Scientist: The target is a Pseudomonas fimbrial protein: MYIELDGIDGSKPTVPAQGRFSLTSASDADGVEIQLLRGDTSNPMPLQAEVRMKPVEIGITRLDFYARYYQSSPIVKPGSAEGALSFTVSYK

The starting nanobody is: QVQLVESGGGLVQAGGSLRLSCAASGFTVSDATSYWYRQAPGKEREWVAAITRSGGRTRYADSVKGRFTISRDNAKNTVYLQMNSLKPEDTAVYYCNVLRYYDDYYSNSYWGQGTQVTVSA

This is the structural model for those sequences.
């Protein structure tokens, strides 16, 4: 099973190989990005790449992810800070 | 062992075209997701384009959509960036970056040395 992620609603890849993307257009905060991590390894989850995700159970497949804020500027403007990703699942 | 060598940069007038090449050795580009980034003087490196491992999906930054095309020639083990309708704002060092998979749970990221593109007004 493969997962491919990309930004939507104004969230844009910044360092896609490291799972980093900008906030949505609706966000009020500035100077921060979001980094997506694999829940199973805590390693960066790449964007715009076909990442193989193994099933962990028979009958139900659970895929865990974490997200953390990443400071992208020395000056941070506080406010709402939202990220949005689309995903595509493919089976091979 | 793994090497990426960018080429094809140069000086070009606004409205012109260039094709950048990223020649890979030590691995097969069809086994990797490939990215192009650029870095203008005094600015952070920014993502420009991506092509998936399968070659089935290409993605572009909004600033280059419709002008740039990422492609791959598996026989030459090379990734390309065709840049059309160039603007002075496209002036930067362009880097290719690959994300290699050699295990279902692991990946490595590799960078080239970069190639300068200068677009005169």
């Amino acid at each position: 099973m493969y997962i491919e992620l990309d930004g939507i609603d104004g969230s844009k890849p910044t360092v896609p190989a490291q799972g980093r993307f900008s906030l949505t257009s609706a966000s009020d905060a500035d100077g921060v990005e979001i980094q997506l991590l694999r829940g199973d390894t805590s390693n960066p989850m790449p964007l715009q790449a076909e990442v193989r995700m193994k099933p962990v159970e028979i009958g139900i497949t659970r895929l865990d992810f974490y997200a953390r804020y990443y400071q992208s500027s020395p000056i941070v403007k506080p406010g709402s800070a939202e990220g949005a990703l689309s995903f595509t699942v493919s089976y091979k | 062992q793994v090497q990426l060598v960018e080429s094809g940069g140069g000086l070009v007038q606004a409205g012109g075209s260039l094709r950048l090449s990223c020649a890979a050795s030590g691995f097969t580009v069809s086994d990797a997701t490939s990215y192009w980034y650029r870095q203008a003087p005094g600015k952070e490196r920014e993502w420009v384009a991506a092509i998936t491992r399968s070659g089935g999906r290409t993605r572009y930054a909004d600033s280059v959509k419709g002008r740039f095309t990422i492609s791959r020639d598996n026989a030459k083990n090379t990734v390309y960036l065709q840049m059309n309708s160039l603007k002075p704002e496209d002036t930067a060092v362009y880097y290719c970056n690959v994300l290699r998979y050699y295990d279902d749970y692991y990946s490595n990221s590799y960078w080239g040395q970069g190639t300068q593109v200068t677009v005169s007004a």

How does it sit?

Colleague: All structures here are computed, and each mutation's effect is inferred from prediction rather than measured. With each chain numbered sequentially, binder Tyr35, Tyr37 and Trp47 gather around target Pro16. In CDR2, Thr52, Arg53 and Ser54 meet target Glu50, while Arg57 and Arg59 engage the target's acidic Glu4/Asp6 patch. In CDR3, Leu99 rests on target Pro46 and Asp104 pairs with target Arg52.

Scientist: What does T33I do in CDR1?

Colleague: It is predicted to be very damaging. Thr33 sits against target Ala49, and with isoleucine the nanobody cannot be placed reliably. The larger side chain may not fit.

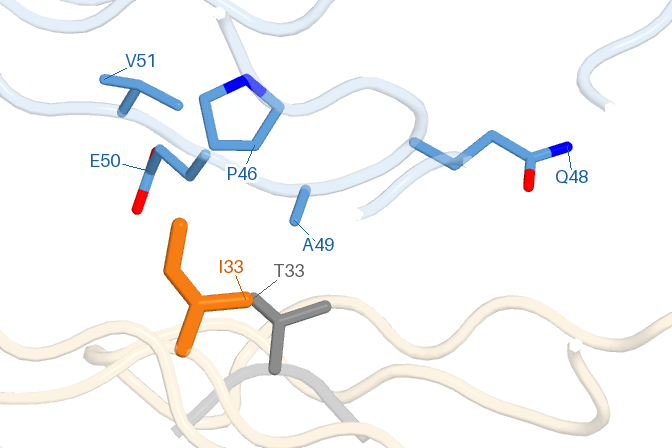
T33I near target Ala49 and Glu50, with the old side chain gray, the new one orange and target residues blue. Throughout, dashed lines are the polar contacts of just the one model drawn; the text counts only contacts that most of the models share.

Scientist: And Y101H in CDR3?

Colleague: It is predicted to be tolerated. Tyr101 only grazes target Pro46 and Ala49 through Val51, and histidine just brushes Glu50, so there seems little to lose. The baseline stays.

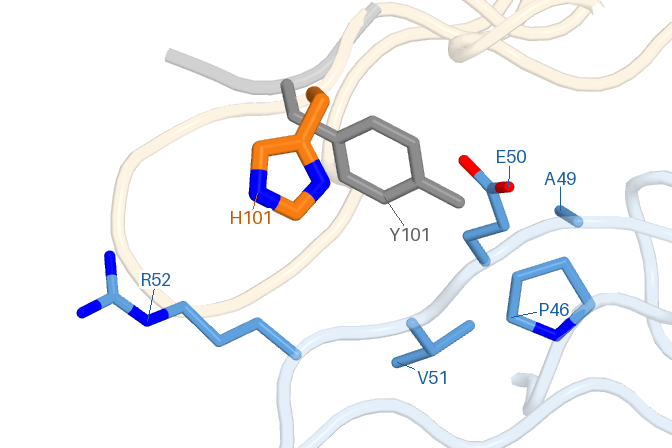
Y101H beside target Glu50 and Val51.

Scientist: What about Y35F with D104N?

Colleague: The design ranks far worse. Phenylalanine lacks the hydroxyl for Tyr35's hydrogen bond to the target's Leu47 backbone, and asparagine lacks the charge that pairs with target Arg52. No dependable pose emerges, and either change could be responsible.

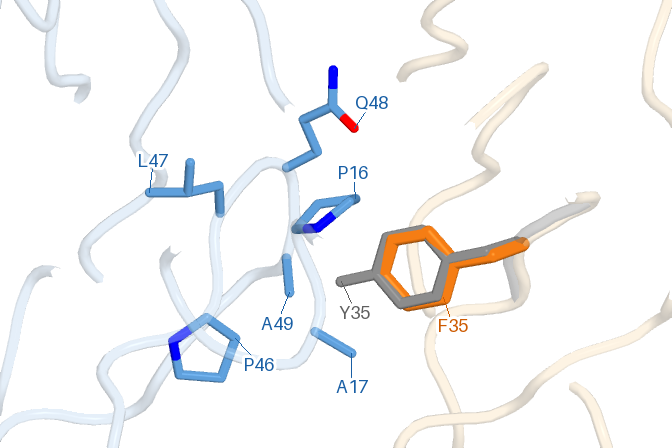
Y35F laid onto the earlier pose, near target Pro16 and Leu47.

Scientist: D104A with S109G?

Colleague: The modelled interface deteriorates sharply, leaving the placement uncertain. Alanine cannot form the salt bridge to target Arg52. Ser109 hardly reaches target Ala17, but glycine might loosen CDR3, so the cause is unresolved.

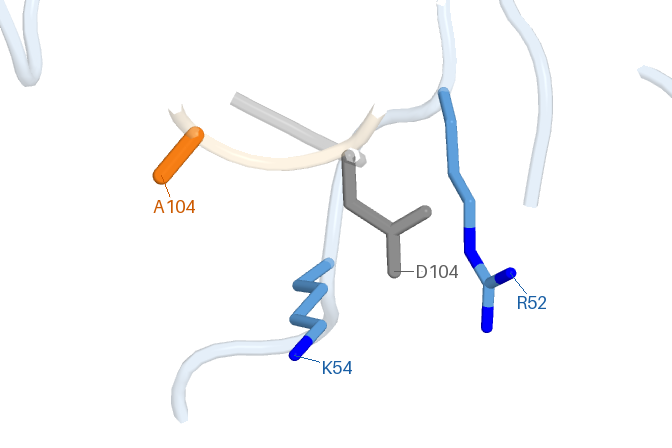
D104A laid onto the earlier pose, near target Arg52 and Lys54.

Scientist: How do Y101L and Y106N fare?

Colleague: They rank about level with the baseline and are not kept. Leu101 settles against target Val51, while position 106 makes no consistent contact either way. Binder Leu99 gains packing on target Ala17 and Asp104 loses it on target Arg52, perhaps an even trade.

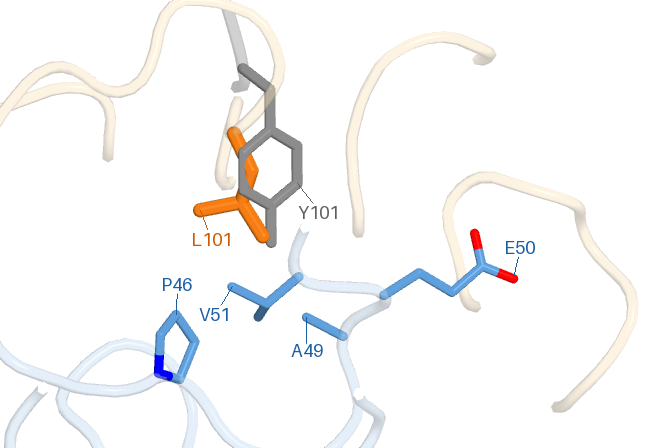
Y101L near target Pro46 and Val51.

Scientist: Y35T together with R59W?

Colleague: That is predicted to impair binding severely. Threonine is much shorter than the ring covering target Pro16 and Ala17, and tryptophan cannot replace Arg59's salt bridges to target Glu4 and Asp6. Both losses are plausible causes, though there is no trustworthy pose to inspect.

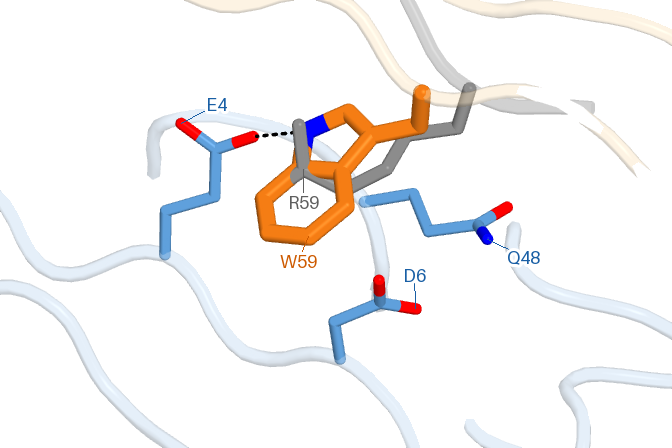
R59W near target Glu4, Asp6 and Gln48.

Scientist: What happens with T33L and S54E?

Colleague: They rank far worse, with no clear docking arrangement. Leucine may crowd target Ala49, and glutamate puts an acid where Ser54 hydrogen-bonds to target Glu50. Their effects cannot be separated.

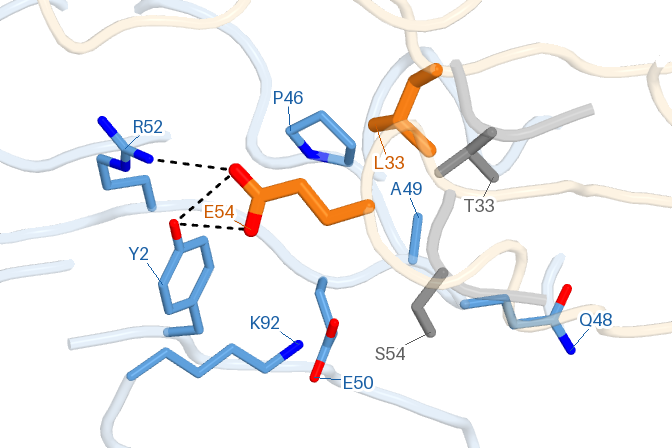
S54E and T33L near target Ala49, Glu50 and Lys92.

Scientist: And Y35T with S54L?

Colleague: This pair is predicted to be highly damaging. It removes the ring lying on target Pro16 and the serine hydroxyl that bonds to target Glu50. The resulting structure is too uncertain to show which matters.

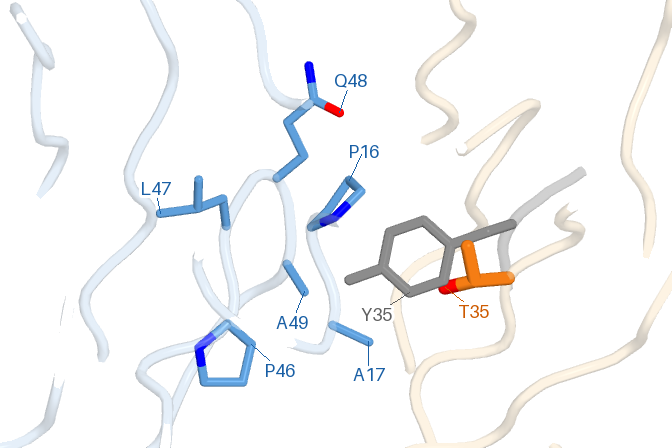
Y35T near target Pro16, Ala17 and Leu47.

Scientist: What about Y101F with S107Y?

Colleague: The modelled interface improves, and this becomes the baseline. Phe101 lies against target Val51. Where Ser107 has no stable partner, Tyr107 hydrogen-bonds to the target's Pro44 backbone and leans on Pro46. Together these gains appear to outweigh binder Arg53's lost salt bridge to target Glu50.

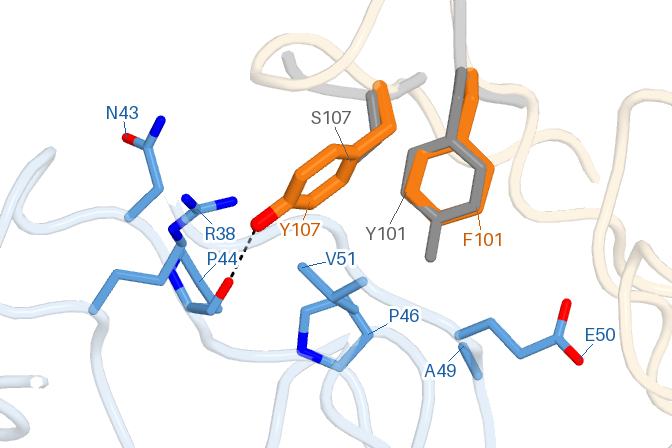
Y101F and S107Y near target Pro44, Pro46 and Val51.

Scientist: From there, what does S54D do?

Colleague: The ranking hardly moves, so the baseline stands. Aspartate trades serine's hydrogen bonds with target Glu50 for an acid beside an acid. New salt bridges, from Asp54 to target Lys92 and binder Arg57 to Glu50, may compensate.

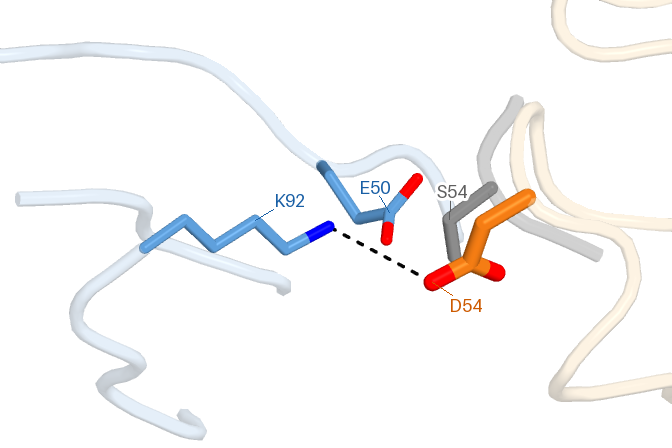
S54D near target Glu50 and Lys92.

Scientist: S54I with Y107Q?

Colleague: The pair is predicted to be tolerated, and is not carried forward. Ile54 contacts target Tyr2 and Glu50, and its CDR2 neighbors gain hydrogen bonds to Glu50. Gln107 preserves tyrosine's contacts with target Pro44 and Pro46, suggesting that a ring is optional. The contacts don't explain why the extra bonds bring no gain.

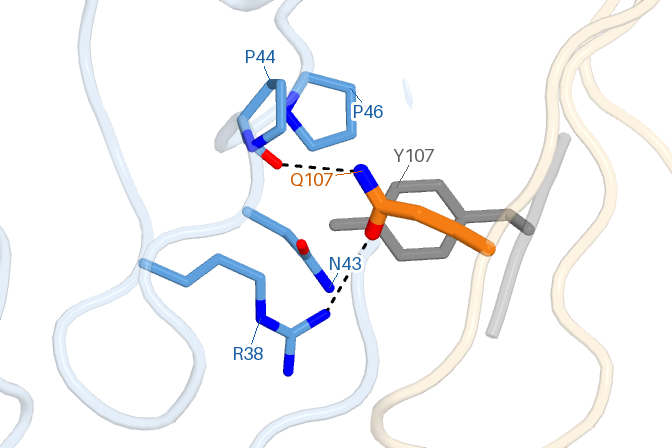
Y107Q near target Pro44 and Pro46.

Scientist: How about T33I with T52I?

Colleague: The design ranks far worse and has no reliable placement. The threonines touch target Ala49 and Glu50 respectively, and isoleucines add bulk while removing hydroxyls. T33I alone is damaging in the starting design, so this says little about position 52.

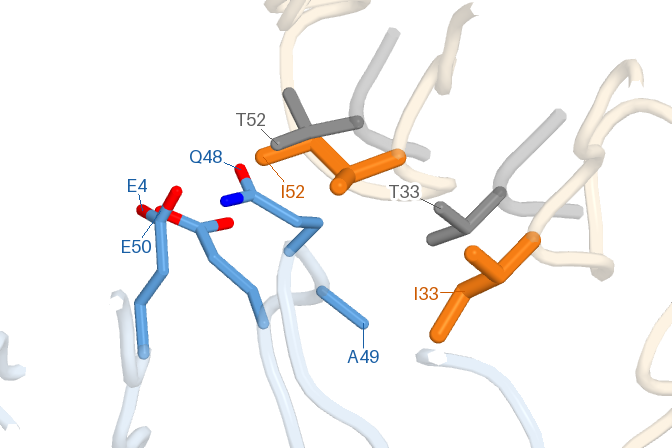
T52I and T33I near target Ala49 and Glu50.

Scientist: A50P with Y107R?

Colleague: The modelled interface deteriorates. Pro50 touches target Gln48 as alanine does, but Arg107 gives up target Pro44 and Pro46, and binder Tyr106 moves onto Pro46. That exchange may be a poor one, or proline may strain the backbone.

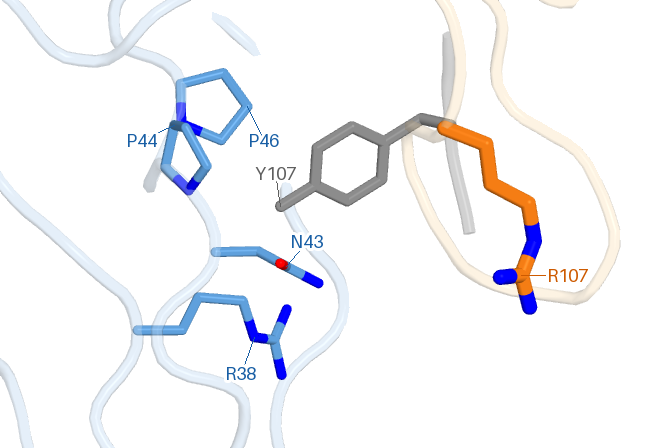
Y107R near target Arg38, Pro44 and Pro46.

Scientist: What does D104L do alone?

Colleague: It is predicted to be neutral, and Asp104 stays. Leucine loses the salt bridge to target Arg52 but lies along Arg52, Met53 and Lys54, while its backbone bonds to target Arg38. Packing apparently can replace charge here.

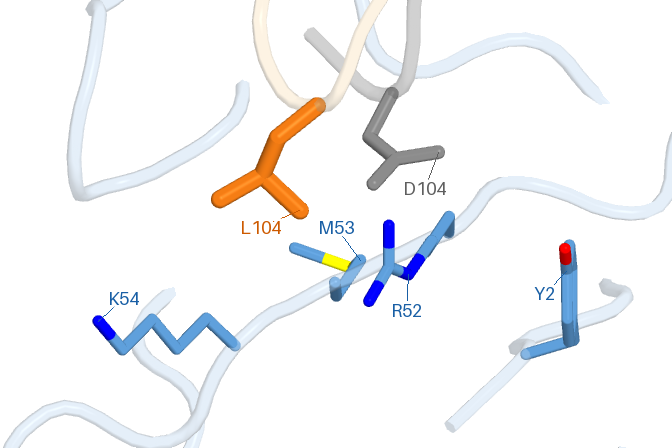
D104L near target Arg52, Met53 and Lys54.

Scientist: And F101H with Y107V?

Colleague: They are predicted to impair binding. His101 keeps the contact with target Val51 and adds a bond to Glu50's backbone. Val107 loses the bond to target Pro44 and scarcely reaches Pro46, which makes its short side chain the likelier cause, though it is not isolated.

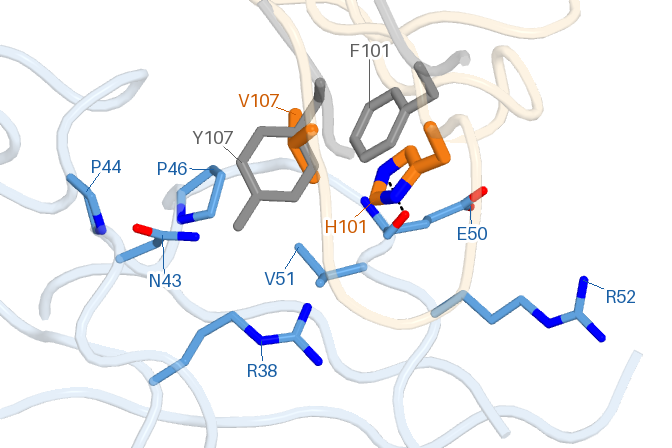
Y107V and F101H near target Pro44, Pro46 and Val51.

Scientist: R53F with D104Y?

Colleague: That design ranks worse. Phe53 rests on target Tyr2 and Glu50 but loses arginine's bond to the Glu50 backbone. Tyr104 contacts target Arg52 and Met53 without a salt bridge, and binder Trp47 loses a hydrogen bond to target Gln48. Since D104L is tolerated, losing that charge is probably not the whole explanation.

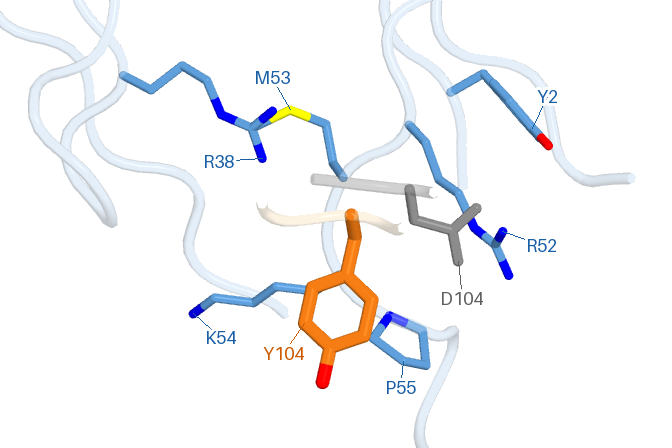
D104Y near target Arg38, Arg52 and Met53.

Scientist: What about S54L by itself?

Colleague: It is predicted to be advantageous and joins the baseline. Leucine gives up serine's side-chain bond but nestles against target Tyr2 and Glu50. Binder Thr52 and the backbones of Arg53 and Gly55 gain hydrogen bonds to Glu50, so the loop seems to cradle that acid better. Isoleucine makes similar contacts without a gain, perhaps because of its shape or the accompanying Y107Q. This result also points to Y35T as the problem in the earlier Y35T and S54L pair, although the baseline differs.

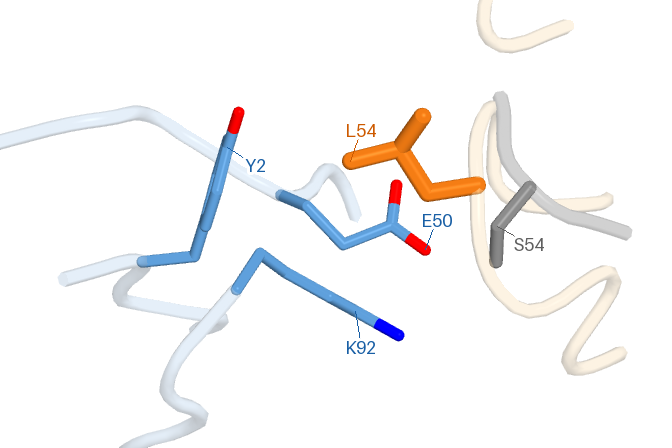
S54L near target Tyr2, Glu50 and Lys92.

Scientist: And G55E with S109D?

Colleague: They are predicted to improve binding, and both are kept. Glu55 retains glycine's backbone bond to target Glu50 and adds a salt bridge to target Lys92. Where Ser109 only skims the target, Asp109 presses on its Ala17 and hydrogen-bonds to Gln18. Either mutation or both may supply the gain.

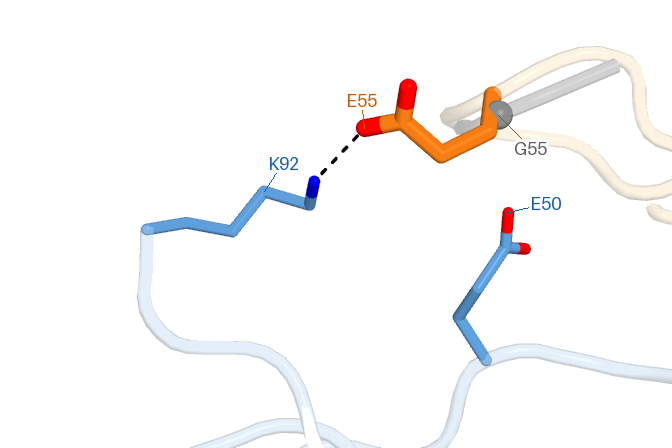
G55E near target Glu50 and Lys92.

Scientist: Which design is best overall?

Colleague: The one carrying S54L, G55E, Y101F, S107Y and S109D ranks far better than the start, with a confidently predicted interface: QVQLVESGGGLVQAGGSLRLSCAASGFTVSDATSYWYRQAPGKEREWVAAITRLEGRTRYADSVKGRFTISRDNAKNTVYLQMNSLKPEDTAVYYCNVLRFYDDYYYNDYWGQGTQVTVSA

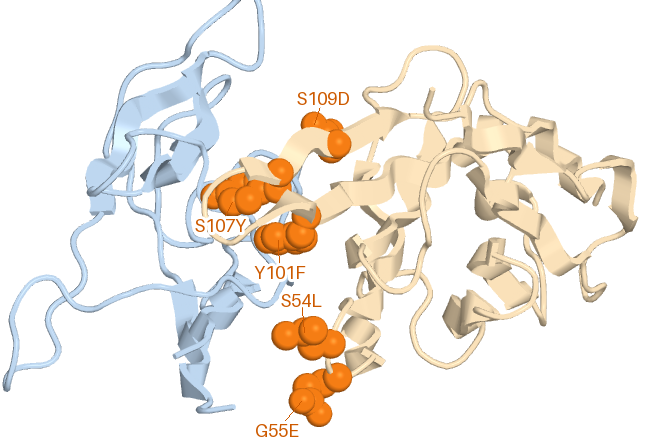
The final complex, with the target pale blue, the binder pale orange and side chains that differ from the start as orange spheres.

Scientist: So what does this target want from a binder?

Colleague: The predictions favor keeping aromatic Tyr35, Tyr37 and Trp47 around target Pro16, small Thr33 against target Ala49, and Arg57 and Arg59 at the acidic patch, though several of these are supported only by contacts. In CDR2, they favor backbone hydrogen bonds to target Glu50, leucine at 54 against target Tyr2, and an acid at 55 facing target Lys92. In CDR3, the favored combination has phenylalanine at 101 on target Val51, tyrosine or possibly glutamine at 107 reaching target Pro44 and Pro46, and aspartate at 109 beside target Gln18. Position 104 accepts aspartate or leucine.

They argue against bulkier aliphatic residues at 33. On the weaker evidence of paired mutations, they also discourage replacing Tyr35 or putting valine or arginine at 107.